The binder covered a mostly helical surface of a single-stranded DNA-binding protein from Acidobacteriota, where nonpolar side chains lay among polar and charged ones. It was a 63-residue minibinder that presented two helices to this surface.

Target sequence: MNKLESANQINAFLGPVIKHAGLKLRYRITVDPPLADDRDWERPDVLVEFAGPDASLLLERGAELLRSLELLAMEMLHLPGNEHEKISFDCMGHRKARIEELRLSARVAADKVRETGAPYNFAPMSSRERRIVHLALRDEHDLRTESDGEGPRRSVVLYPKDYKSAPPQPAFRRRR

Starting binder sequence: MTEEEKEERAEEAIERISIAFYNLFEVVAEKRGGKLDFSNEEDREIISEFGKLYRELLRAARQ

Computed backbone of the complex, before any changes:
């Protein structure tokens, strides 16, 4: 990914969208942003930070609009899925709060698996979010994680390390 | 990459784009009083510009 070119393309996308949507928003695009306390959870090459009177609108319904704008920008850039973590849109500290929510959820899930001996299924989440869950649990040597499902329904499942599960079935349906 | 794999990726991208675009357009409609009025010149311009954006996104997904 060309970081400067991507930042310019994101700016060219956001300007007209915000204007025609009538959104009272400002944004700042930072290439190679400083990460004061990231602990390698997330290292975007390009960060977009929103502010302004309508900023809270981006966060309604679980940050639906923020995530939608982020996705549309990634699709405009033709970023393959494994590069989606290189761009991050943020508003009012949502990025950091979401990382903390995932870390806490992973801790709760670990406690539940240890108590019950049964697998724990996380709600569907993005590949970036699944990576955060895997990292949060990477030092829990009595547990193991697997990604399960496809596309937008893909999520993480947490198991006791020695839990016997059926072998993954090949994905035959690649259907039309 | 095979033609089958290209088609599957395009279909997945189109689905993601459509959902995200719908979420964006809902906000636009809300700020215009809930619906866009085709007799209003400003609303026609909004529809035109967002239509252009949507077509560009779909074109990109088919590459």
């Amino acid at each position: 990914m060309n970081k400067l070119e991507s930042a310019n393309q994101i700016n060219a996308f956001l300007g007209p969208v915000i204007k025609h949507a009538g959104l009272k928003l400002r944004y700042r695009i930072t290439v190679d942003p400083p990460l004061a306390d990231d602990r390698d959870w997330e290292r975007p090459d390009v960060l977009v930070e929103f502010a302004g009177p309508d900023a809270s609108l981006l966060l309604e319904r679980g940050a639906e609009l923020l995530r939608s704008l982020e996705l549309l920008a990634m699709e405009m850039l033709h970023l393959p899925g494994n590069e989606h973590e290189k761009i991050s849109f943020d508003c009012m500290g949502h990025r950091k709060a979401r990382i903390e929510e995932l870390r806490l959820s992973a801790r709760v899930a670990a406690d539940k698996v240890r108590e019950t001996g049964a697998p724990y299924n996380f709600a569907p989440m993005s590949s970036r979010e699944r990576r955060i869950v895997h990292l949060a649990l990477r030092d829990e040597h009595d547990l193991r994680t697997e990604s399960d499902g496809e596309g937008p329904r893909r999520s993480v499942v947490l198991y006791p390390k020695d839990y016997k599960s059926a072998p993954p079935q090949p994905a035959f349906r690649r259907r039309r | 990459m095979t033609e089958e794999e290209k088609e599957e990726r395009a279909e997945e991208a189109i689905e993601r784009i459509s959902i995200a675009f719908y979420n964006l357009f809902e906000v636009v409609a809300e700020k215009r009083g809930g619906k866009l009025d085709f007799s209003n010149e400003e609303d026609r311009e909004i529809i035109s510009e967002f239509g252009k954006l949507y077509r560009e996104l779909l074109r990109a997904a088919r590459q």

All structures and effects on binding described here were computed, with each verdict resting on a model's assessment of the interface rather than on a measurement. Each candidate carried one binder mutation and was compared with the parent, the best design up to that point.

## Candidate 1: Glu4

The p.Glu4Leu mutation was predicted to leave binding essentially unchanged. Near the start of helix 1, neither glutamate nor leucine made lasting contact with the target. A backbone hydrogen bond appeared far away, between binder Ala60 and target His78, without evident benefit. The starting design remained the parent.

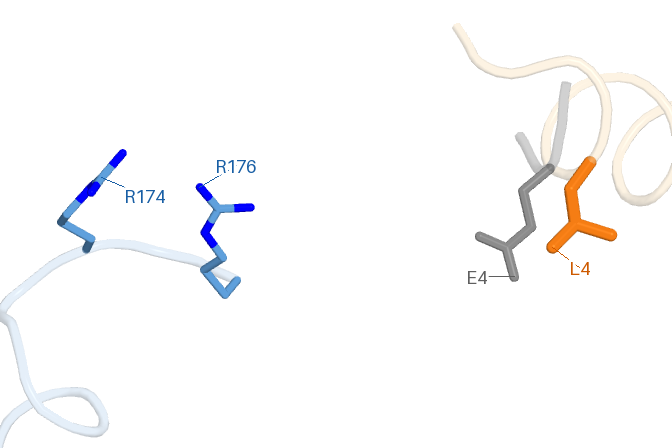
The p.Glu4Leu site with target Arg174 and Arg176, showing the old side chain in gray, the new one in orange and target residues in blue. Each close-up shows one of several predicted models, with close polar atoms joined by dashes; the text follows the consensus of the predictions, so the two can differ.

## Candidate 2: Phe50

In helix 2, p.Phe50Met was computed to be unfavorable and was dropped. Phenylalanine had rested against target His20 and Ala21, whereas methionine only grazed His20. A flexible chain probably could not replace the broad, rigid face of the ring.

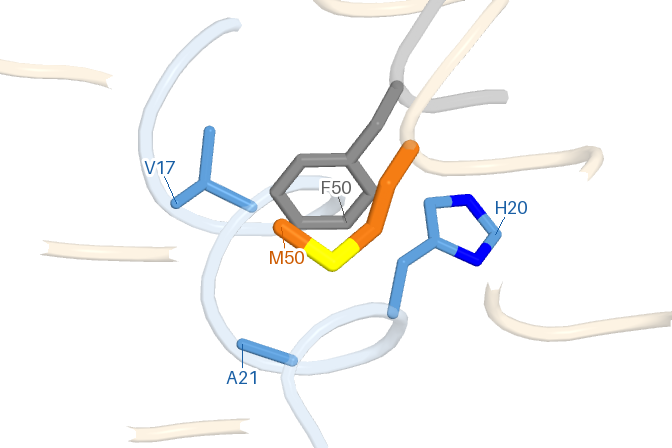
The p.Phe50Met site with target Val17, His20 and Ala21.

## Candidate 3: Phe21

The p.Phe21Pro mutation was predicted to impair binding severely and was discarded. Phe21 had only brushed target Leu72, yet with proline the binder could not be placed reliably on the target. Proline lacks a backbone amide hydrogen and likely disrupted helix 1, which carried much of the interface.

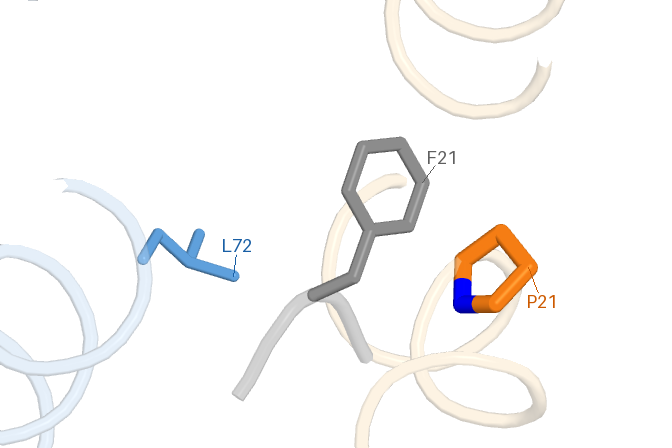
The p.Phe21Pro variant laid onto the parent's pose, with target Leu72.

## Candidate 4: Glu56

Predicted binding was about the same with p.Glu56Val, so the parent stayed. A faint contact between this helix 2 glutamate and target Met76 disappeared, while binder Glu26 gained a salt bridge to target Arg61. Either both changes mattered little or they offset each other.

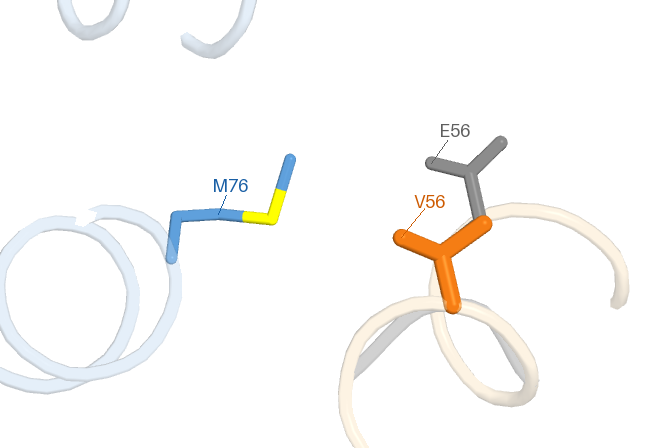
The p.Glu56Val site with target Met76.

## Candidate 5: Val27

The helix 1 mutation p.Val27Ala was predicted to impair binding and was not kept. Both residues touched target Leu65, so no lost partner explained the result. Alanine has two fewer methyl groups and presumably buried less of this nonpolar patch.

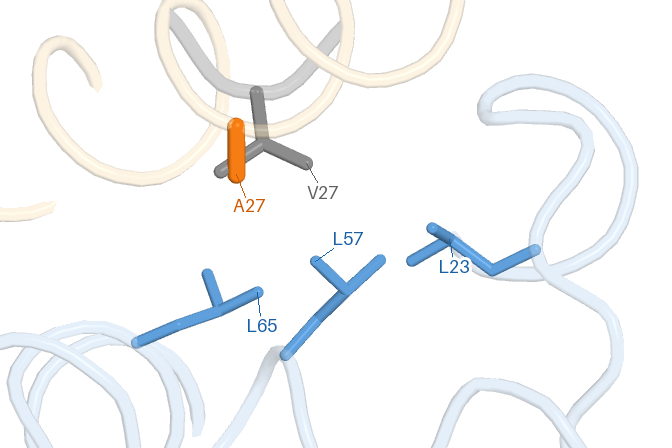
The p.Val27Ala site with target Leu23, Leu57 and Leu65.

## Candidate 6: Gln63

At the binder's C-terminus, p.Gln63Ser was computed to be neutral, and the parent was retained. Glutamine and serine each made only glancing contact with target His78, as might be expected of polar residues on a loose chain end.

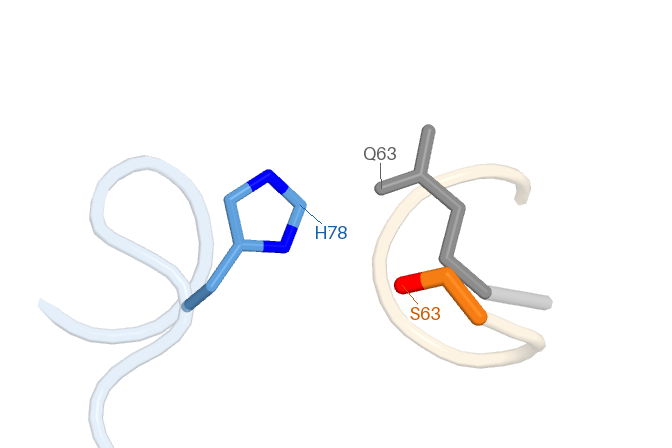
The p.Gln63Ser site with target His78.

## Candidate 7: Ile17

The p.Ile17Leu mutation was computed to be strongly unfavorable and was set aside. From helix 1, isoleucine had lain against target Leu72 and Glu75, while leucine kept only Glu75. The two are isomers, so the site appeared sensitive to shape, with isoleucine's branch next to the backbone perhaps giving the closer fit.

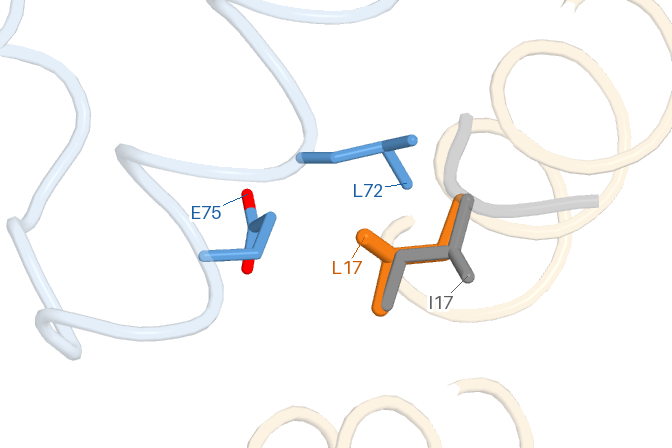
The p.Ile17Leu site with target Leu72 and Glu75.

## Candidate 8: Ile17

At the same position, p.Ile17Lys was predicted to impair binding greatly, and isoleucine stayed. No trustworthy binding arrangement emerged. Although lysine might in principle have paired with target Glu75, it would also have brought charge close to target Leu72. Like leucine, it lacked isoleucine's particular shape.

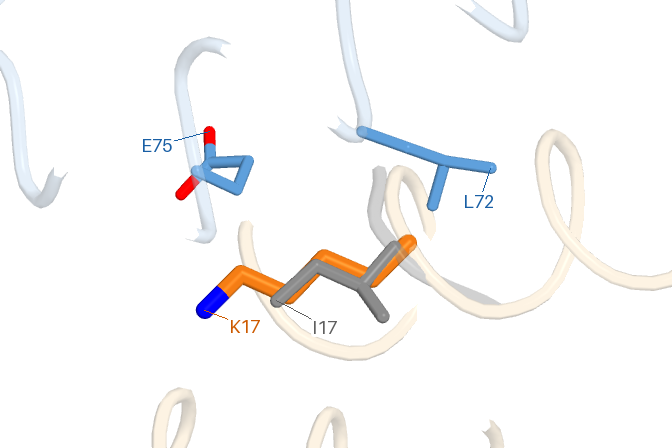
The p.Ile17Lys site with target Leu72 and Glu75.

## Candidate 9: Glu49

In helix 2, p.Glu49Asp was computed to be highly unfavorable and was not adopted. Aspartate preserved glutamate's contact with target His20 and added a hydrogen bond to it, while binder Glu26 formed a salt bridge with target Arg61. These contacts did not explain the decline. Aspartate's shorter reach and lower helix propensity were possible causes.

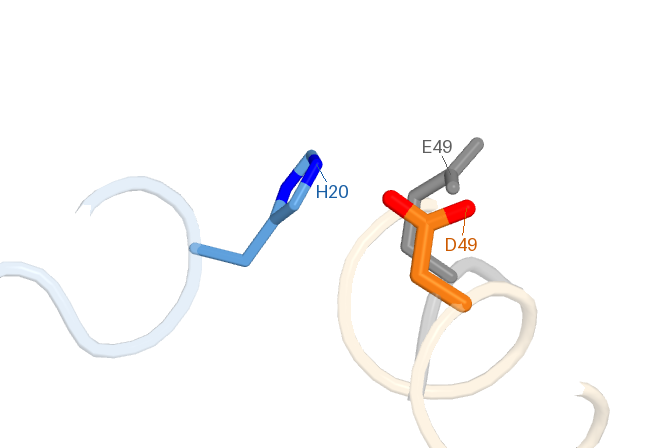
The p.Glu49Asp site with target His20.

## Candidate 10: Phe50

With p.Phe50Tyr, binding was predicted to be impaired, and the parent stood. Tyrosine kept the ring contacts with target His20 and Ala21 and added hydrogen bonding to the backbone of target Val17 and Ala21. Accommodating the hydroxyl may have cost more than that bonding returned. Together with the methionine result, this suggested a preference for a purely nonpolar ring.

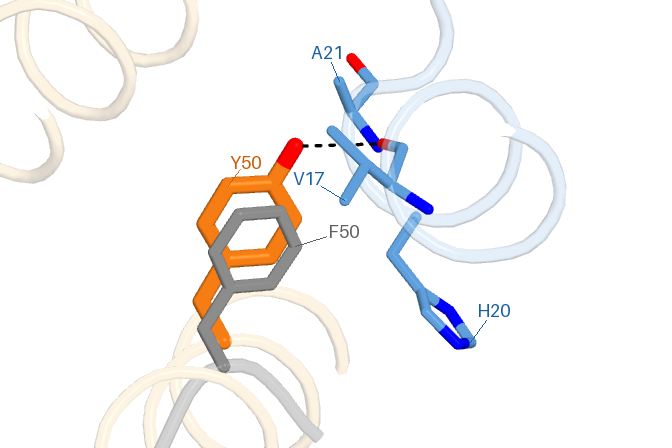
The p.Phe50Tyr site with target Val17, His20 and Ala21.

## Candidate 11: Ala13

The p.Ala13Arg mutation was predicted to improve binding, and this candidate became the parent. On helix 1, alanine had scarcely reached target Glu75, whereas arginine lay against it. Greater length and a positive charge plausibly suited this acidic neighbor, although no salt bridge was assigned. One turn along the helix, binder Arg16 loosened its contact with target Leu71.

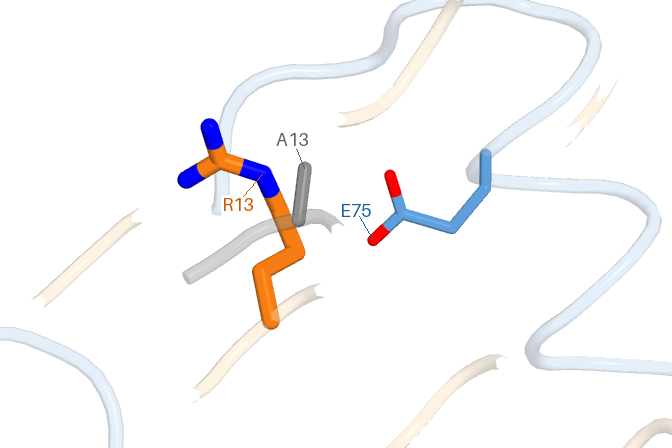
The p.Ala13Arg site with target Glu75.

## Candidate 12: Arg16

Made on the new parent, p.Arg16Val was computed to be unfavorable and was dropped. Valine made closer contact with target Leu71 than arginine had, and binder Arg13 gained a salt bridge to target Glu75, so the contacts did not account for the outcome. Valine's short, branched side chain, which suits helices poorly, may have been responsible.

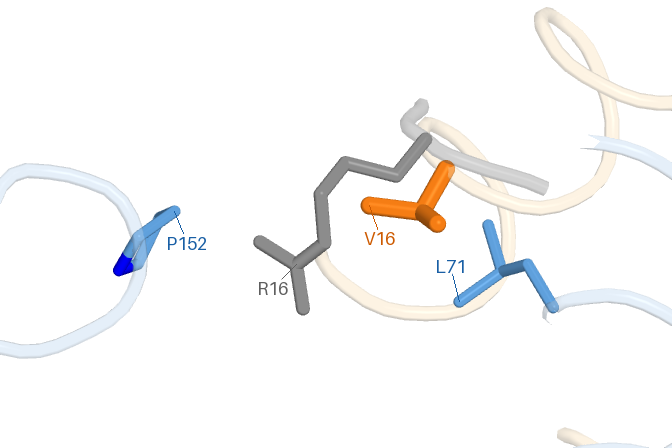
The p.Arg16Val site with target Leu71 and Pro152.

## Candidate 13: Arg9

The p.Arg9Tyr mutation had no appreciable predicted effect on binding and was not carried forward. Neither residue at this early helix 1 position consistently engaged the target. Elsewhere, binder Arg13 formed a salt bridge with target Glu75, while binder Glu26 came near the similarly charged target Glu64, and these effects may have canceled.

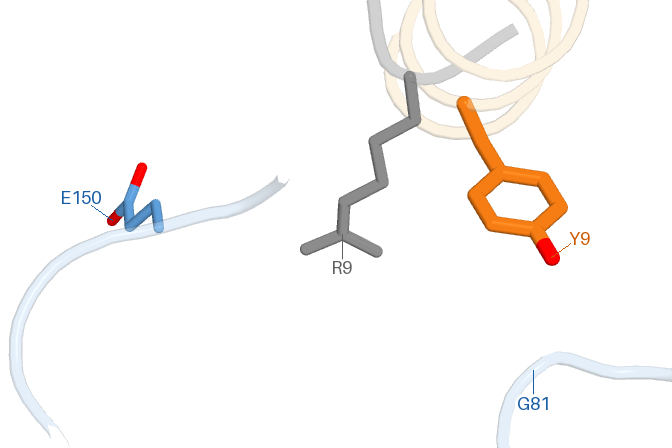
The p.Arg9Tyr site with target Gly81 and Glu150.

## Candidate 14: Arg16

The p.Arg16Met mutation was computed to be favorable and joined Arg13 in the parent. Where arginine had only skimmed target Leu71, methionine settled against it and reached target Gly151 and Pro152 in a loop. Binder Glu12 also gained contact with target Glu150 and Gly151, and binder Glu15 with Pro152, although binder Lys31 lost touch with target Gly22 and Leu23.

Valine had also contacted Leu71, so the advantage probably came from engaging the loop. Methionine offered both the length that valine lacked and a nonpolar end in place of arginine's charge.

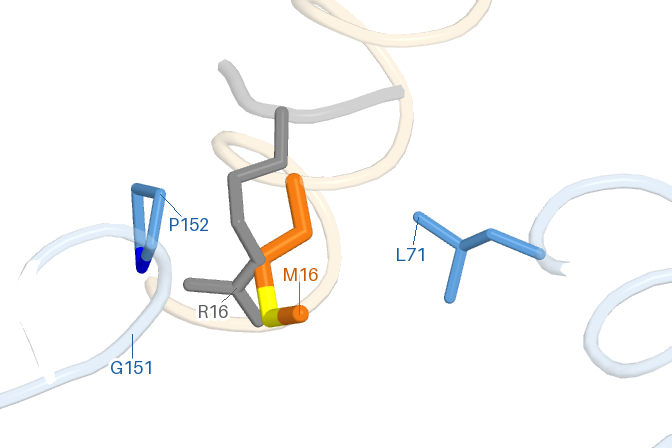
The p.Arg16Met site with target Leu71, Gly151 and Pro152.

## Candidate 15: Glu30

Late in helix 1, p.Glu30Arg was computed to be neutral, leaving the parent as it was. The charge reversal traded a marginal contact with target Arg61 for a salt bridge to target Glu60. Water competes for ion pairs at the edge of an interface, which may explain why this one added little.

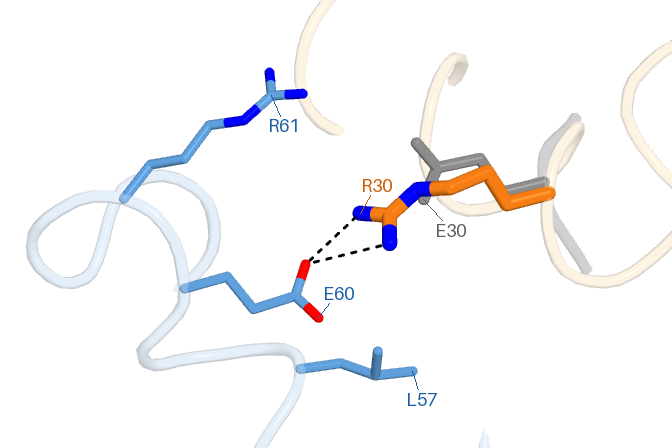
The p.Glu30Arg site with target Leu57, Glu60 and Arg61.

## Candidate 16: Leu53

The helix 2 mutation p.Leu53Arg was predicted to impair binding and was discarded. Leucine had nestled against target Phe13, whereas arginine only brushed target Ala12, Phe13, Pro16 and Val17. Binder Leu24, Glu56 and Leu57 also lost their respective contacts with target Leu69, Met76 and Leu72.

Binder Phe21 gained contact with target Leu72 and binder Glu26 paired with target Arg61, but binder Glu8 approached the negative charge of target Glu150. Placing a charge on this nonpolar patch seemed to have unsettled the surrounding interface.

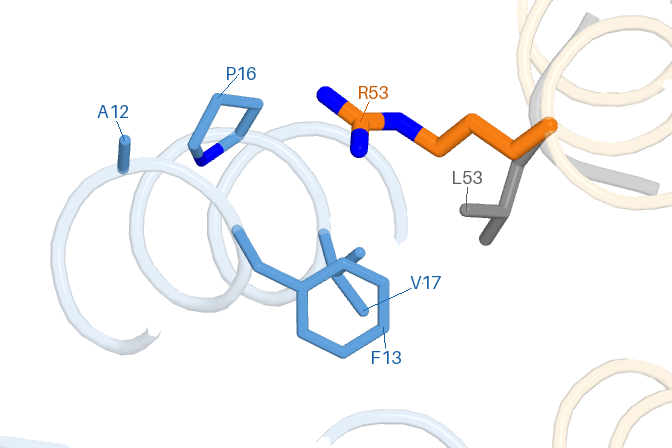
The p.Leu53Arg site with target Ala12, Phe13, Pro16 and Val17.

## Candidate 17: Ala20

Binding was predicted to change little with p.Ala20Ser, and alanine was retained. Both residues sat against target Ser68 and Leu72 from the middle of helix 1. Serine was apparently small enough to fit, but its hydroxyl gained no hydrogen bond to the target.

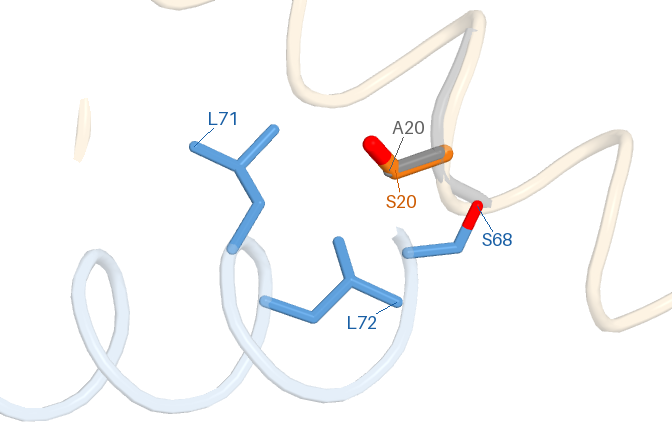
The p.Ala20Ser site with target Ser68, Leu71 and Leu72.

## Candidate 18: Glu45

The p.Glu45Tyr mutation was computed to be neither favorable nor unfavorable and was not kept. From helix 2, tyrosine leaned on target His20, which glutamate had hardly reached, while binder Glu12 lost its contact with target Glu150. Binder Glu49 and Phe50 already covered His20, so another ring may have had little to add.

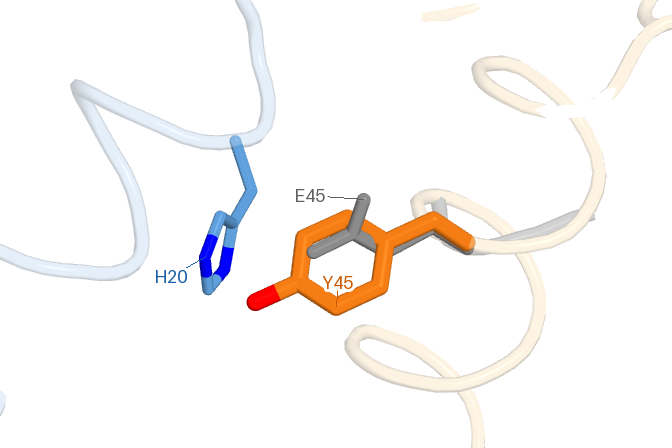
The p.Glu45Tyr site with target His20.

## Final design

The best design overall was candidate 14, carrying p.Ala13Arg/p.Arg16Met. It was predicted to bind better than the starting design, and its interface was modeled with confidence.

Final binder sequence: MTEEEKEERAEERIEMISIAFYNLFEVVAEKRGGKLDFSNEEDREIISEFGKLYRELLRAARQ

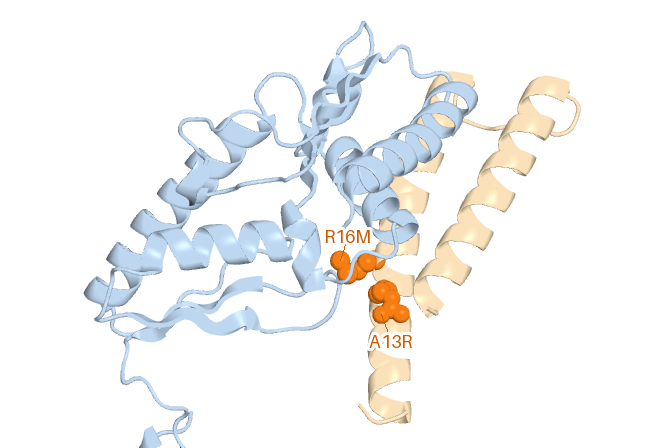
The whole final complex, with the target in pale blue, the binder in pale orange and the side chains changed by p.Ala13Arg/p.Arg16Met as orange spheres.

## What the target favored

The predictions favored closely fitting nonpolar side chains across the target's helices: binder Val27 against target Leu65, Phe50 against target His20 and Ala21, and Leu53 against target Phe13. Binder position 17 favored isoleucine, although its target partner in the final model was Glu75 alone, leaving the role of Leu72 uncertain. At binder position 20, either of two small residues, alanine or serine, served. Binder Leu24, Val28 and Leu57 extended the nonpolar surface, while binder Asn23 hydrogen-bonded to target Ser68 and binder Lys31 paired with target Asp54, but none of these was varied.

The predicted gains came from two neighboring turns of helix 1. Binder position 16 favored a long, nonpolar side chain spanning target Leu71 and the Gly151–Pro152 loop. Position 13 favored arginine over alanine near target Glu75, though that contact was not evident in the final model.

The predictions argued against proline within helix 1, lysine or leucine at binder position 17, arginine at 53, shorter side chains at 16, 27 or 49, and methionine or tyrosine at 50. Mutations at the chain ends and the rim changed little, and an added hydrogen bond or salt bridge was no reliable sign of better predicted binding.